Reviewing an antibody Fv against a Streptomyces thioredoxin family protein

A tyrosine on a helix, with an aspartate as its neighbor, is the landmark of this site on a Streptomyces thioredoxin family protein. Around it lie another helix, loops and strands that mix acidic and nonpolar side chains. All structures and binding outcomes here come from computation, and none has been measured.

Target sequence: MTATADLLAVTDADFEKEVIASPIPVLVEFTASWCSPCRMMLPVLTQLAAERAGALKVLTMDVESNPRTQSDYSVLAMPTLIGFRNGEPITSLVGAVSGLRLREHFAGLL

Starting Fv: VH: EVQLLESGGGLVQPGGSLRLSCAASGITFDDYFRMYWVRQAPGKGLEWIGSINTGREPSTYYADSAKGRFTISRDNSKNTLYLQMNSLRAEDTAVYYCARDRGYPPTGFALWGQGTLVTVSS VL: DIQMTQSPSSLSASVGDRVTITCQASESNEYSLVAWYQQKPGKAPKLLIYRNSNLESGVPSRFSGSGSGTDFTLTISSLQPEDFATYYCQQSNLFNPKGNTFGGGTKVEIK

Folding the sequences together gives this model.
């Protein structure tokens, strides 16, 4: 299956390559080791990544080790999900949500 | 060194057209950032006109004062930004600057050209 | 479109003075961003502050930005001779591409 239990991570060092320069839309979940709601999102995000393989890139970003990008996108709470297209942020969603609400909010990326 | 150079300004009659260019050196439009046009009437403040990204899929935005009359485009192979201005009016008289966002995320205009003067007068 | 009301439109100050310039956005949300620029006559603007409070590289530490909600402030802690210029705020938004609006400017003059 896709990177189900192991969604790919992005860092401050490779954010430009993996998110900004991506030829397909990217959904980034900003997360932290202390964030229990972030862990609840894992099956939801893993399923979305599998459904949209080749059309959407789904990545995680640990804010504890990546403070530059956290600051750059005003990420104040975890989880925060930000959708990117053509190198630009399109919309964000704060907090853990159902797969249905996730898909409704990010419909413009899907 | 990274540099932006505007050109194409001049005197034009009301109702006329003019095309401005902004040539970039030291950067490549294959990278992903957003380019802006900003104008400043003599003795007045700064006014945002519009923007275009340099990524694969061009995306433009315009201020209300520019919609329908101005078109922003770019040619990545020439690292050049363009502003096509049609149906020009006296109030379009200004120095026109091109500017580049700091980078990702879009936070501020860290790089500016020198400006080119457009005078709309009969 | 968001309007940016900048005040004062001009001020007179002496070298060493603390100078405060304000901008008020007609609306904002948690993704609203403010930048501050310095412009000297005949020159293009120069970026000082981005994302409300971050100092641009090479800008002296006497410049600082602050603010939240709709109210934003540029402070010069001890005015220097090279700081006499016109200052502009600019509002943008991470997700709303039409939010690029400049304030009307503040001319800082020698007293």
């Amino acid at each position: 299956m896709t990177a189900t239990a192991d969604l790919l991570a992005v860092t401050d060092a490779d954010f430009e390559k993996e998110v900004i320069a991506s030829p397909i839309p990217v959904l980034v979940e900003f997360t932290a080791s202390w964030c229990s709601p972030c862990r609840m999102m894992l099956p939801v995000l893993t399923q979305l990544a599998a459904e949209r393989a080749g059309a959407l890139k789904v990545l995680t970003m640990d804010v504890e080790s990546n403070p530059r990008t956290q600051s750059d996108y005003s990420v104040l709470a975890m989880p925060t999900l930000i959708g990117f297209r053509n190198g630009e942020p399109i919309t964000s969603l704060v907090g853990a949500v159902s797969g249905l609400r996730l898909r409704e909010h990010f419909a413009g990326l899907l | 060194e990274v540099q932006l150079l505007e050109s194409g300004g001049g005197l034009v009659q009301p109702g006329g057209s003019l095309r401005l260019s902004c040539a970039a050196s030291g950067i490549t439009f294959d990278d992903y950032f957003r380019m802006y046009w900003v104008r400043q009437a003599p003795g007045k403040g700064l006014e945002w006109i519009g923007s275009i990204n340099t990524g694969r899929e061009p995306s433009t935005y315009y201020a209300d004062s520019a919609k329908g009359r101005f078109t922003i485009s770019r040619d990545n192979s020439k690292n050049t930004l363009y502003l096509q201005m049609n149906s020009l009016r006296a109030e379009d008289t200004a120095v026109y600057y091109c500017a580049r966002d700091r980078g990702y995320p879009p936070t501020g205009f860290a790089l500016w050209g020198q400006g080119t003067l457009v005078t709309v007068s009969s | 479109d968001i309007q940016m009301t900048q005040s004062p439109s001009s001020l007179s100050a002496s070298v060493g003075d603390r100078v405060t310039i304000t901008c008020q956005a007609s609306e904002s949300n948690e993704y609203s961003l403010v930048a501050w620029y310095q412009q000297k006559p005949g020159k293009a603007p120069k970026l000082l502050i981005y994302r409300n409070s971050n100092l641009e590289s090479g800008v002296p530490s006497r410049f600082s930005g602050s603010g939240s909600g709709t109210d934003f402030t540029l402070t010069i802690s001890s005015l220097q001779p090279e700081d006499f210029a016109t200052y502009y705020c600019q509002q943008s938004n991470l997700f709303n591409p039409k939010g690029n609006t400049f304030g009307g400017g503040t001319k800082v003059e020698i007293k």

Numbering runs sequentially along each chain rather than following an antibody scheme. Binder residues are labelled heavy or light, and unlabelled residues belong to the target. Each round makes its swaps on the parent, meaning the best design so far.

Round 1 takes heavy Arg34, salt-bridged to Glu88, and heavy Pro105, which rests on Asp72 and Tyr73. Heavy p.Arg34Trp/p.Pro105Lys — predicted call: far worse. No reliable pose emerges, and the parent stays. Tryptophan cannot pair with an acid, and lysine may be too long for the proline's place, but either could be responsible.

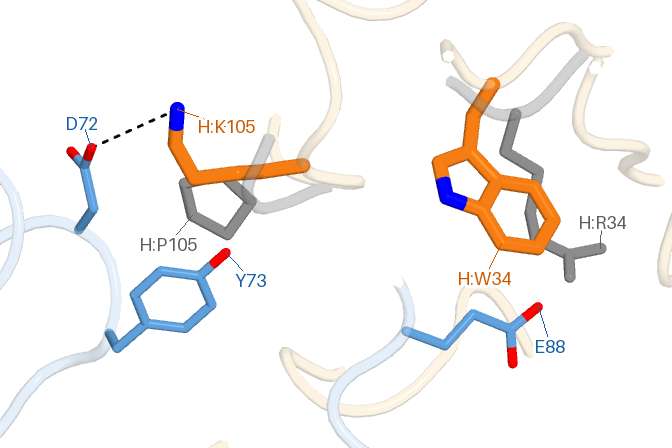
Heavy p.Arg34Trp/p.Pro105Lys near Asp72, Tyr73 and Glu88, with old side chains gray, new ones orange and target residues blue. The close-ups each come from a single predicted structure, whose polar contacts are dashed; the discussion ignores those that don't recur across predictions.

Round 2 changes light Arg51, salt-bridged to Asp72, and light Phe95, which lies across Ile82 and the strand from Pro89 to Ser92. Introducing light p.Arg51Trp/p.Phe95Val sharply lowers predicted affinity. The variant cannot be placed with confidence and is dropped. It probably suffers from giving up a charge pair and a broad nonpolar contact together.

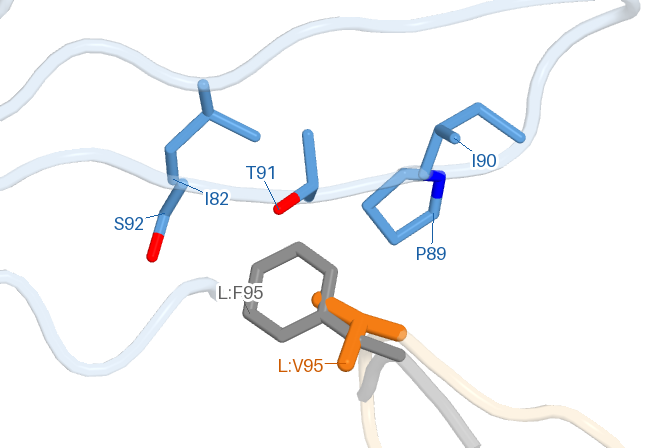
Light p.Phe95Val laid onto the parent's pose, with Ile82 and Pro89 to Ser92.

Round 3 pairs heavy p.Tyr32Val with light p.Arg51Thr. The tyrosine covers Ile20, Ala21 and Asn86, while the arginine holds Asp72. Here is the call: predicted binding is down, so the parent stands. Heavy Val32 keeps only Asn86, and light Thr51 merely grazes Ser71, Asp72 and Ser74. Both seem too short, and a new contact from heavy Pro106 to Pro89 does not compensate.

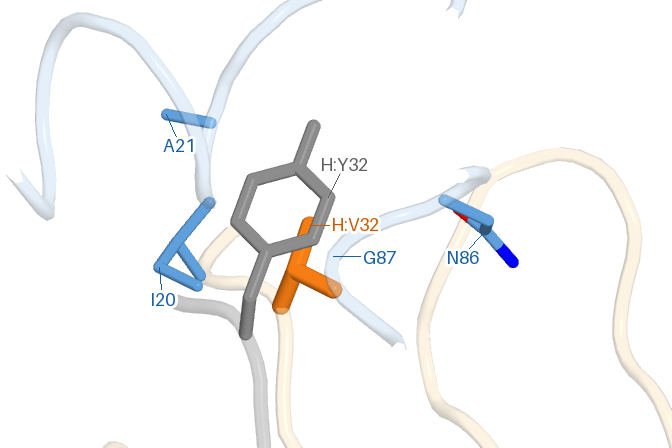
Heavy p.Tyr32Val beside Ile20, Ala21, Asn86 and Gly87.

Round 4 combines heavy p.Tyr32Glu/p.Gly55Ala with light p.Arg51Tyr/p.Phe95Leu. Heavy Gly55 only brushes Asn86, whereas the others hold the Ile20 patch, Asp72 and the strand. After these swaps, the binder is expected to hold on far more loosely than the parent, which is kept. No dependable pose remains. Glutamate is probably a poor partner for nonpolar Ile20 and Ala21, though it is only one suspect.

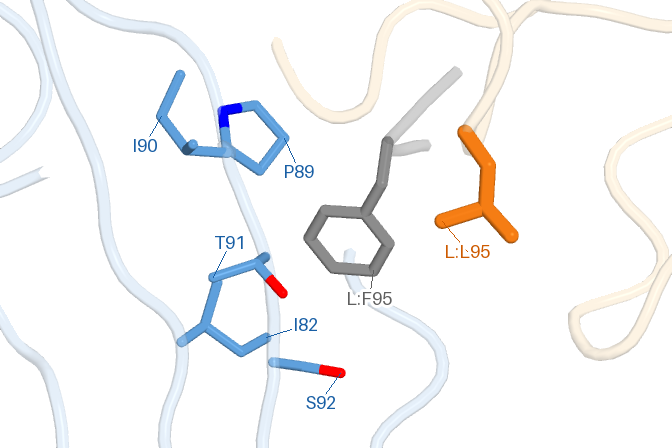
Light p.Phe95Leu overlaid on the parent's pose, facing Ile82 and Pro89 to Ser92.

Round 5 makes heavy p.Glu57Tyr/p.Tyr104His/p.Pro106Glu and light p.Arg51Asn. Heavy Glu57 hydrogen-bonds through its backbone to Asn86, heavy Tyr104 packs against Phe15, Glu16 and Ile20, heavy Pro106 has no lasting contact, and light Arg51 pairs with Asp72. Predicted binding strength seems far lower than the parent's. The pose is uncertain and nothing is kept. Removing a positive charge and shrinking a ring may both hurt.

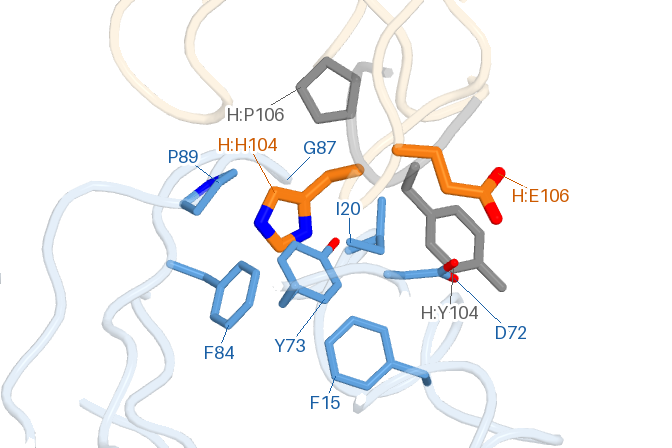
Heavy p.Tyr104His/p.Pro106Glu on the parent's pose, among Phe15, Ile20, Asp72, Tyr73 and Pro89.

Round 6 alters heavy Arg34, the partner of Glu88, and light Phe95 on the strand, along with heavy Arg56, which leans on Pro23 and bonds through its backbone to Asn86. Heavy p.Arg34Thr/p.Arg56Asn with light p.Phe95Ile — predicted call: far worse. The variant has no credible pose and is set aside. Shorter side chains plausibly leave gaps, and Glu88 loses its countercharge.

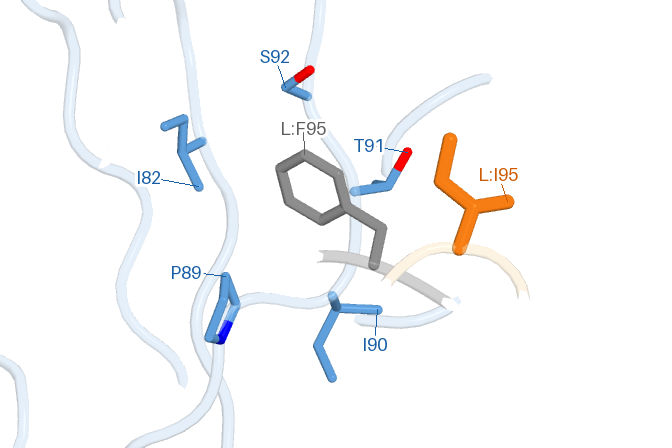
Light p.Phe95Ile placed on the parent's pose, next to Ile82 and Pro89 to Ser92.

Round 7 changes heavy Pro105, against Asp72 and Tyr73, and light Leu33, which has no steady target contact. Introducing heavy p.Pro105Ala and light p.Leu33Pro raises predicted affinity, and this becomes the parent. Heavy Ala105 keeps the proline's partners, while light Pro33 stays off the target. Heavy Asn53 now bonds to the Asn86 backbone and packs against Glu88, and light Arg51 gains Ser71. The loops may be settling differently, but neither swap can be credited alone.

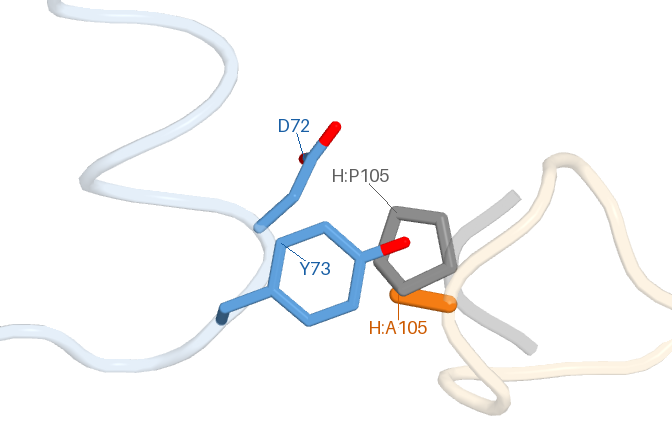
Heavy p.Pro105Ala next to Asp72 and Tyr73.

Round 8 brings heavy p.Arg56Lys/p.Tyr104Met/p.Ala105Leu and light p.Arg51Met. In the parent, heavy Arg56 meets Pro23 and Asn86, heavy Tyr104 hydrogen-bonds to Glu16 and covers Ile20, heavy Ala105 touches Asp72 and Tyr73, and light Arg51 engages Ser71 and Asp72. Here is the call: computed binding is far down, and the parent stays. No convincing pose results. Methionine is greasy and flexible, so it probably cannot supply the hydrogen bonds of either residue it replaces.

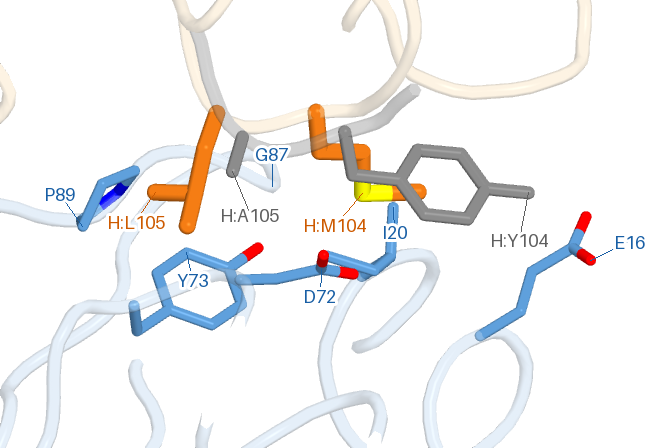
Heavy p.Tyr104Met/p.Ala105Leu overlaid on the parent's pose, near Glu16, Ile20, Asp72 and Tyr73.

Round 9 makes light p.Glu30Ile/p.Leu94Ile/p.Pro97Lys/p.Gly99Ala. Light Glu30 skims Ser74, light Leu94 rests on Tyr73, and the other two have no stable contact. After these swaps, the binder is predicted to hold on more tightly than the parent, and all are carried forward. Light Ile30 packs against Leu76 and bonds through its backbone to Ser74. Light Ile94 reaches Pro89 as well as Tyr73, light Lys97 lies along Glu88 and bonds to the Pro89 backbone, and light Ala99 stays clear. Heavy Tyr32 picks up packing with Asn86, although heavy Asn53 loses its hydrogen bonds to Asn86 and Glu88. Added nonpolar coverage and a lysine beside an acid are plausible, unseparated causes.

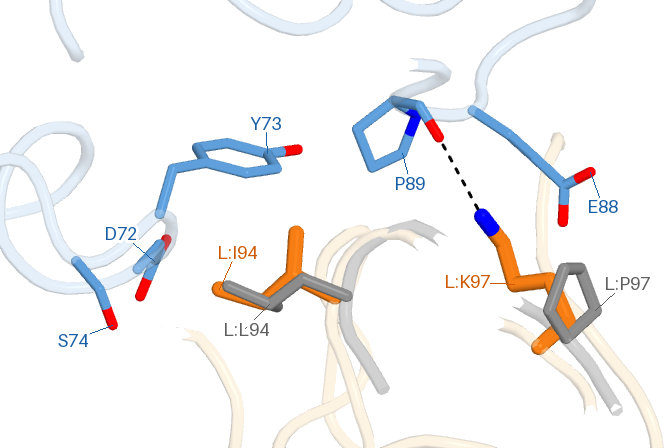
Light p.Leu94Ile/p.Pro97Lys with Tyr73, Glu88 and Pro89.

Round 10 makes heavy p.Tyr32Asp/p.Arg34Tyr/p.Tyr104Asn, replacing both tyrosines over Ile20 and the arginine paired with Glu88. Modelled binding strength seems far below the parent's. The complex has no trustworthy arrangement, and the swaps are discarded. Small polar residues would likely leave Ile20 uncovered, while the site's acids face a more negative binder.

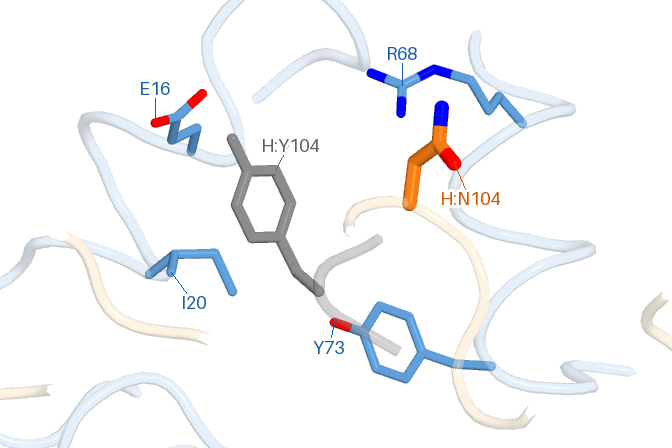
Heavy p.Tyr104Asn laid onto the parent's pose, with Glu16, Ile20, Arg68 and Tyr73.

Round 11 changes those same tyrosines, light Phe95 on the strand, and heavy Asn53, which sits against Glu88. Heavy p.Tyr32Gln/p.Asn53Phe/p.Tyr104Glu with light p.Phe95Asn — predicted call: far worse. The pose is unresolved and the parent remains. Three aromatic contacts turn polar at once, and heavy Glu104 could repel Glu16.

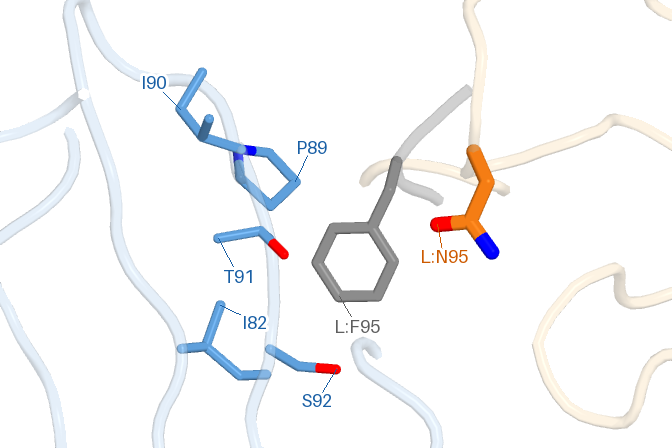
Light p.Phe95Asn on the parent's pose, opposite Ile82 and Pro89 to Ser92.

Round 12 takes heavy Arg56 at Pro23 and Asn86, heavy Tyr104 at Glu16 and Ile20, and light Ile30 at Ser74 and Leu76. Introducing heavy p.Arg56Tyr/p.Tyr104Leu and light p.Ile30Arg greatly lowers expected affinity. The variant finds no secure placement and is not kept. Leucine has no hydroxyl to offer Glu16, and arginine may suit Leu76 less well than isoleucine does.

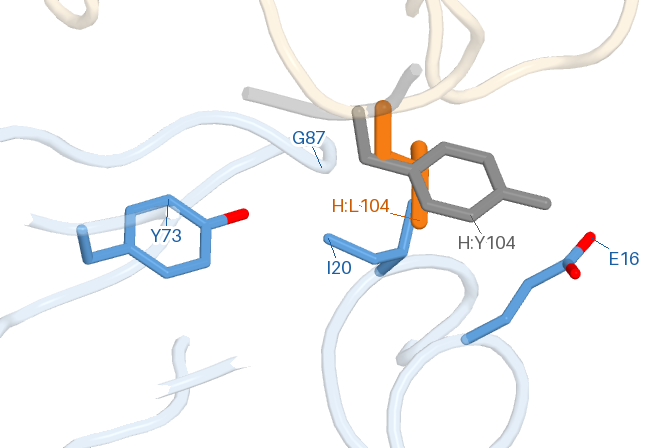
Heavy p.Tyr104Leu placed on the parent's pose, near Glu16, Ile20, Tyr73 and Gly87.

Round 13 joins heavy p.Tyr32Gly/p.Asn53Leu/p.Gly55Leu to light p.Tyr31Gln. The heavy residues border Ile20, Asn86 and Glu88, while light Tyr31 packs against Ser74 and hydrogen-bonds to Ser92. Here is the call: predicted binding is far down, leaving the parent in place. Heavy Gly32 scarcely reaches Ile20, and light Gln31 only grazes Ser92. Heavy Leu53 meets Gly87 and Glu88, heavy Leu55 meets Ile20, and heavy Ser59 and Tyr61 bond to Glu88. Heavy Arg56, however, loses Pro23 and Asn86, suggesting that its loop shifts and the new contacts cannot repay those lost.

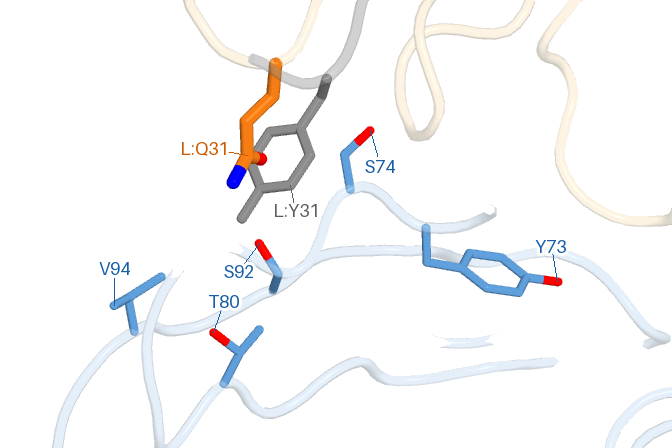
Light p.Tyr31Gln among Tyr73, Ser74, Thr80, Ser92 and Val94.

Round 14 returns to heavy Asn53, against Glu88, and light Tyr31, spanning Ser74 and Ser92. After heavy p.Asn53Arg and light p.Tyr31Leu, the binder is predicted to grip far more loosely than the parent, which stands. Heavy Arg53 does form a salt bridge with Glu88 and a bond to the Asn86 backbone, and heavy Ser59 and Thr107 gain contacts with Glu88 and Asp72, respectively. Yet light Leu31 trades both serines for Ile82, heavy Tyr32 loses Asn86, and heavy Arg56 again leaves Pro23 and Asn86. A larger residue at heavy 53 may displace its neighbors, though the loss of light Tyr31 could also explain both rounds.

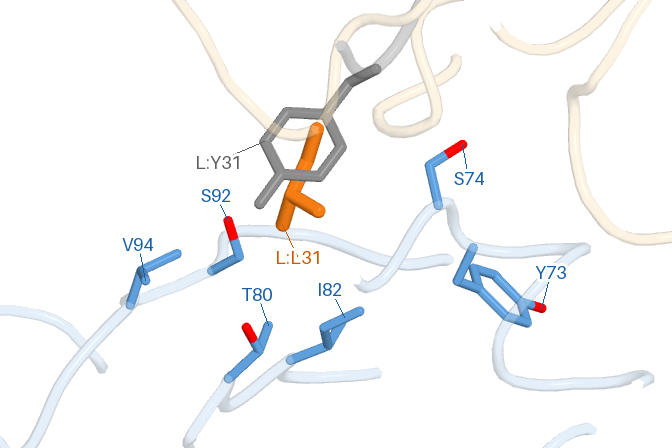
Light p.Tyr31Leu with Ser74, Ile82, Ser92 and nearby target residues.

Round 15 makes heavy p.Tyr32Gln and light p.Arg51Ile/p.Phe95Thr, at positions that contact the Ile20 patch, Ser71 and Asp72, and the strand. Predicted binding strength seems far lower than the parent's. With no reliable pose, the variant is dropped. Losing two rings and a salt bridge probably weakens several parts of the interface together.

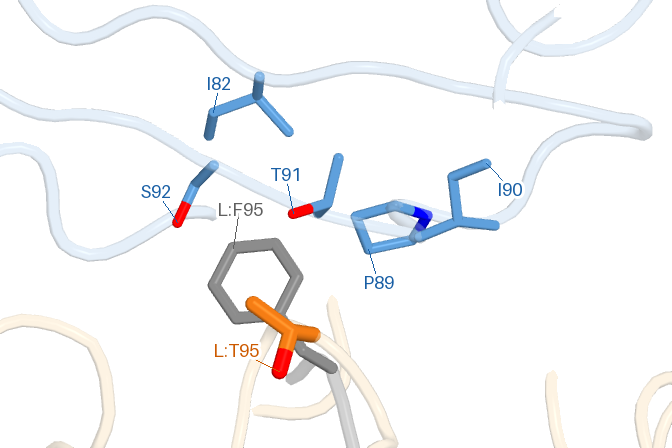
Light p.Phe95Thr overlaid on the parent's pose, beside Ile82 and Pro89 to Ser92.

Round 16 changes three residues with no steady target contact. Heavy p.Asp30Gly/p.Asp101Gln with light p.Asn96Asp — predicted call: better, making this the parent. The new residues also stay off the target, but heavy Asn53 regains hydrogen bonds to Asn86 and Glu88. Direct contacts at the swapped positions do not explain the gain. Altered loop shape, or less net negative charge facing an acidic site, might.

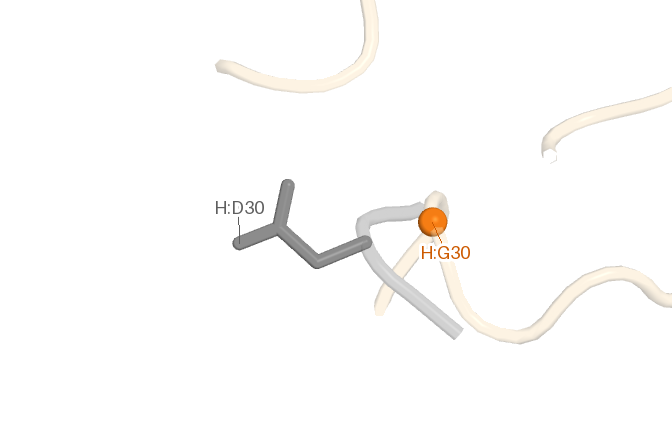
Heavy p.Asp30Gly, with no target residue near enough to draw.

Round 17 alters heavy Arg56, which bonds to the Ala21 and Ser22 backbone and rests on Pro23, and heavy Glu57, whose backbone bonds to Asn86. It also changes heavy Ala105 and light Ile94, both against Tyr73. Introducing heavy p.Arg56Val/p.Glu57Pro/p.Ala105Ser and light p.Ile94Val steeply lowers predicted affinity. No firm pose emerges, and the parent stays. Valine cannot make arginine's side-chain bonds and proline has no backbone NH, so the hold on this edge may fail.

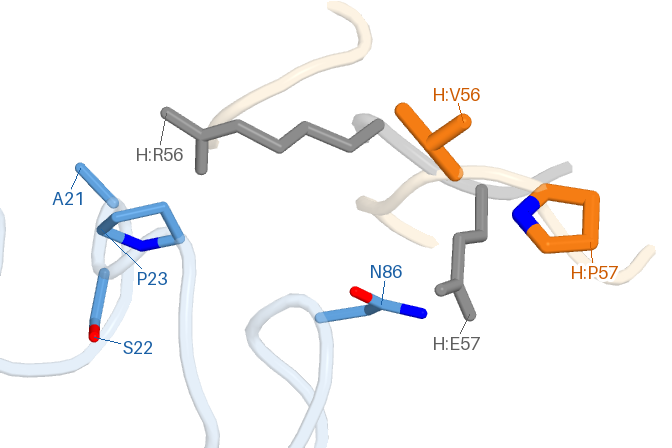
Heavy p.Arg56Val/p.Glu57Pro near Ala21, Ser22, Pro23 and Asn86.

The best design overall is the round 16 variant, predicted to bind far better than the start and with a confidently modelled interface. It carries heavy p.Asp30Gly/p.Asp101Gln/p.Pro105Ala and light p.Glu30Ile/p.Leu33Pro/p.Leu94Ile/p.Asn96Asp/p.Pro97Lys/p.Gly99Ala.

Final Fv: VH: EVQLLESGGGLVQPGGSLRLSCAASGITFGDYFRMYWVRQAPGKGLEWIGSINTGREPSTYYADSAKGRFTISRDNSKNTLYLQMNSLRAEDTAVYYCARQRGYAPTGFALWGQGTLVTVSS VL: DIQMTQSPSSLSASVGDRVTITCQASESNIYSPVAWYQQKPGKAPKLLIYRNSNLESGVPSRFSGSGSGTDFTLTISSLQPEDFATYYCQQSNIFDKKANTFGGGTKVEIK

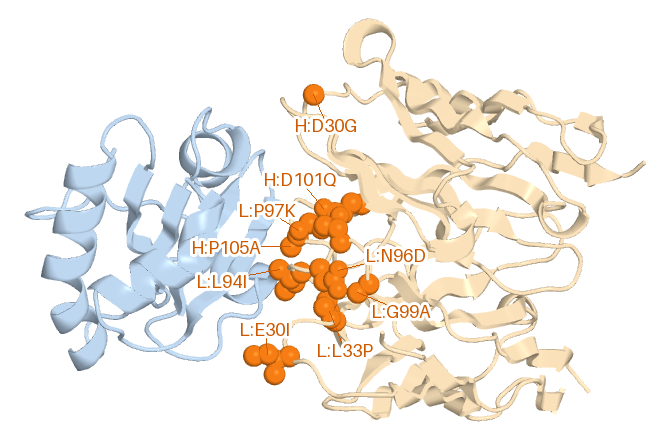
The whole final complex, with the target pale blue, the binder pale orange and side chains that differ from the start as orange spheres.

For this target, the predictions favor aromatic rings over the nonpolar patches: heavy Tyr32 and Tyr104 on Ile20, the latter also bonding to Glu16, and light Phe95 across Ile82 and Pro89 to Ser92. Light Tyr31 links Ser74 and Ser92. They favor positive partners for the acids, with heavy Arg34 and light Lys97 at Glu88 and light Arg51 at Asp72. Along the loops, they favor hydrogen bonding from heavy Asn53, heavy Arg56 and the heavy Glu57 backbone. Compact nonpolar residues complete the fit, with heavy Ala105 and light Ile94 at Tyr73 and light Ile30 at Leu76.

Every round changes several residues, so these preferences are inferred from combinations. The predicted gains come from peripheral positions and modest swaps beside Tyr73, with the core left intact. The predictions argue against replacing the contacting rings or arginines, enlarging heavy Asn53, or adding a salt bridge at the expense of neighboring contacts.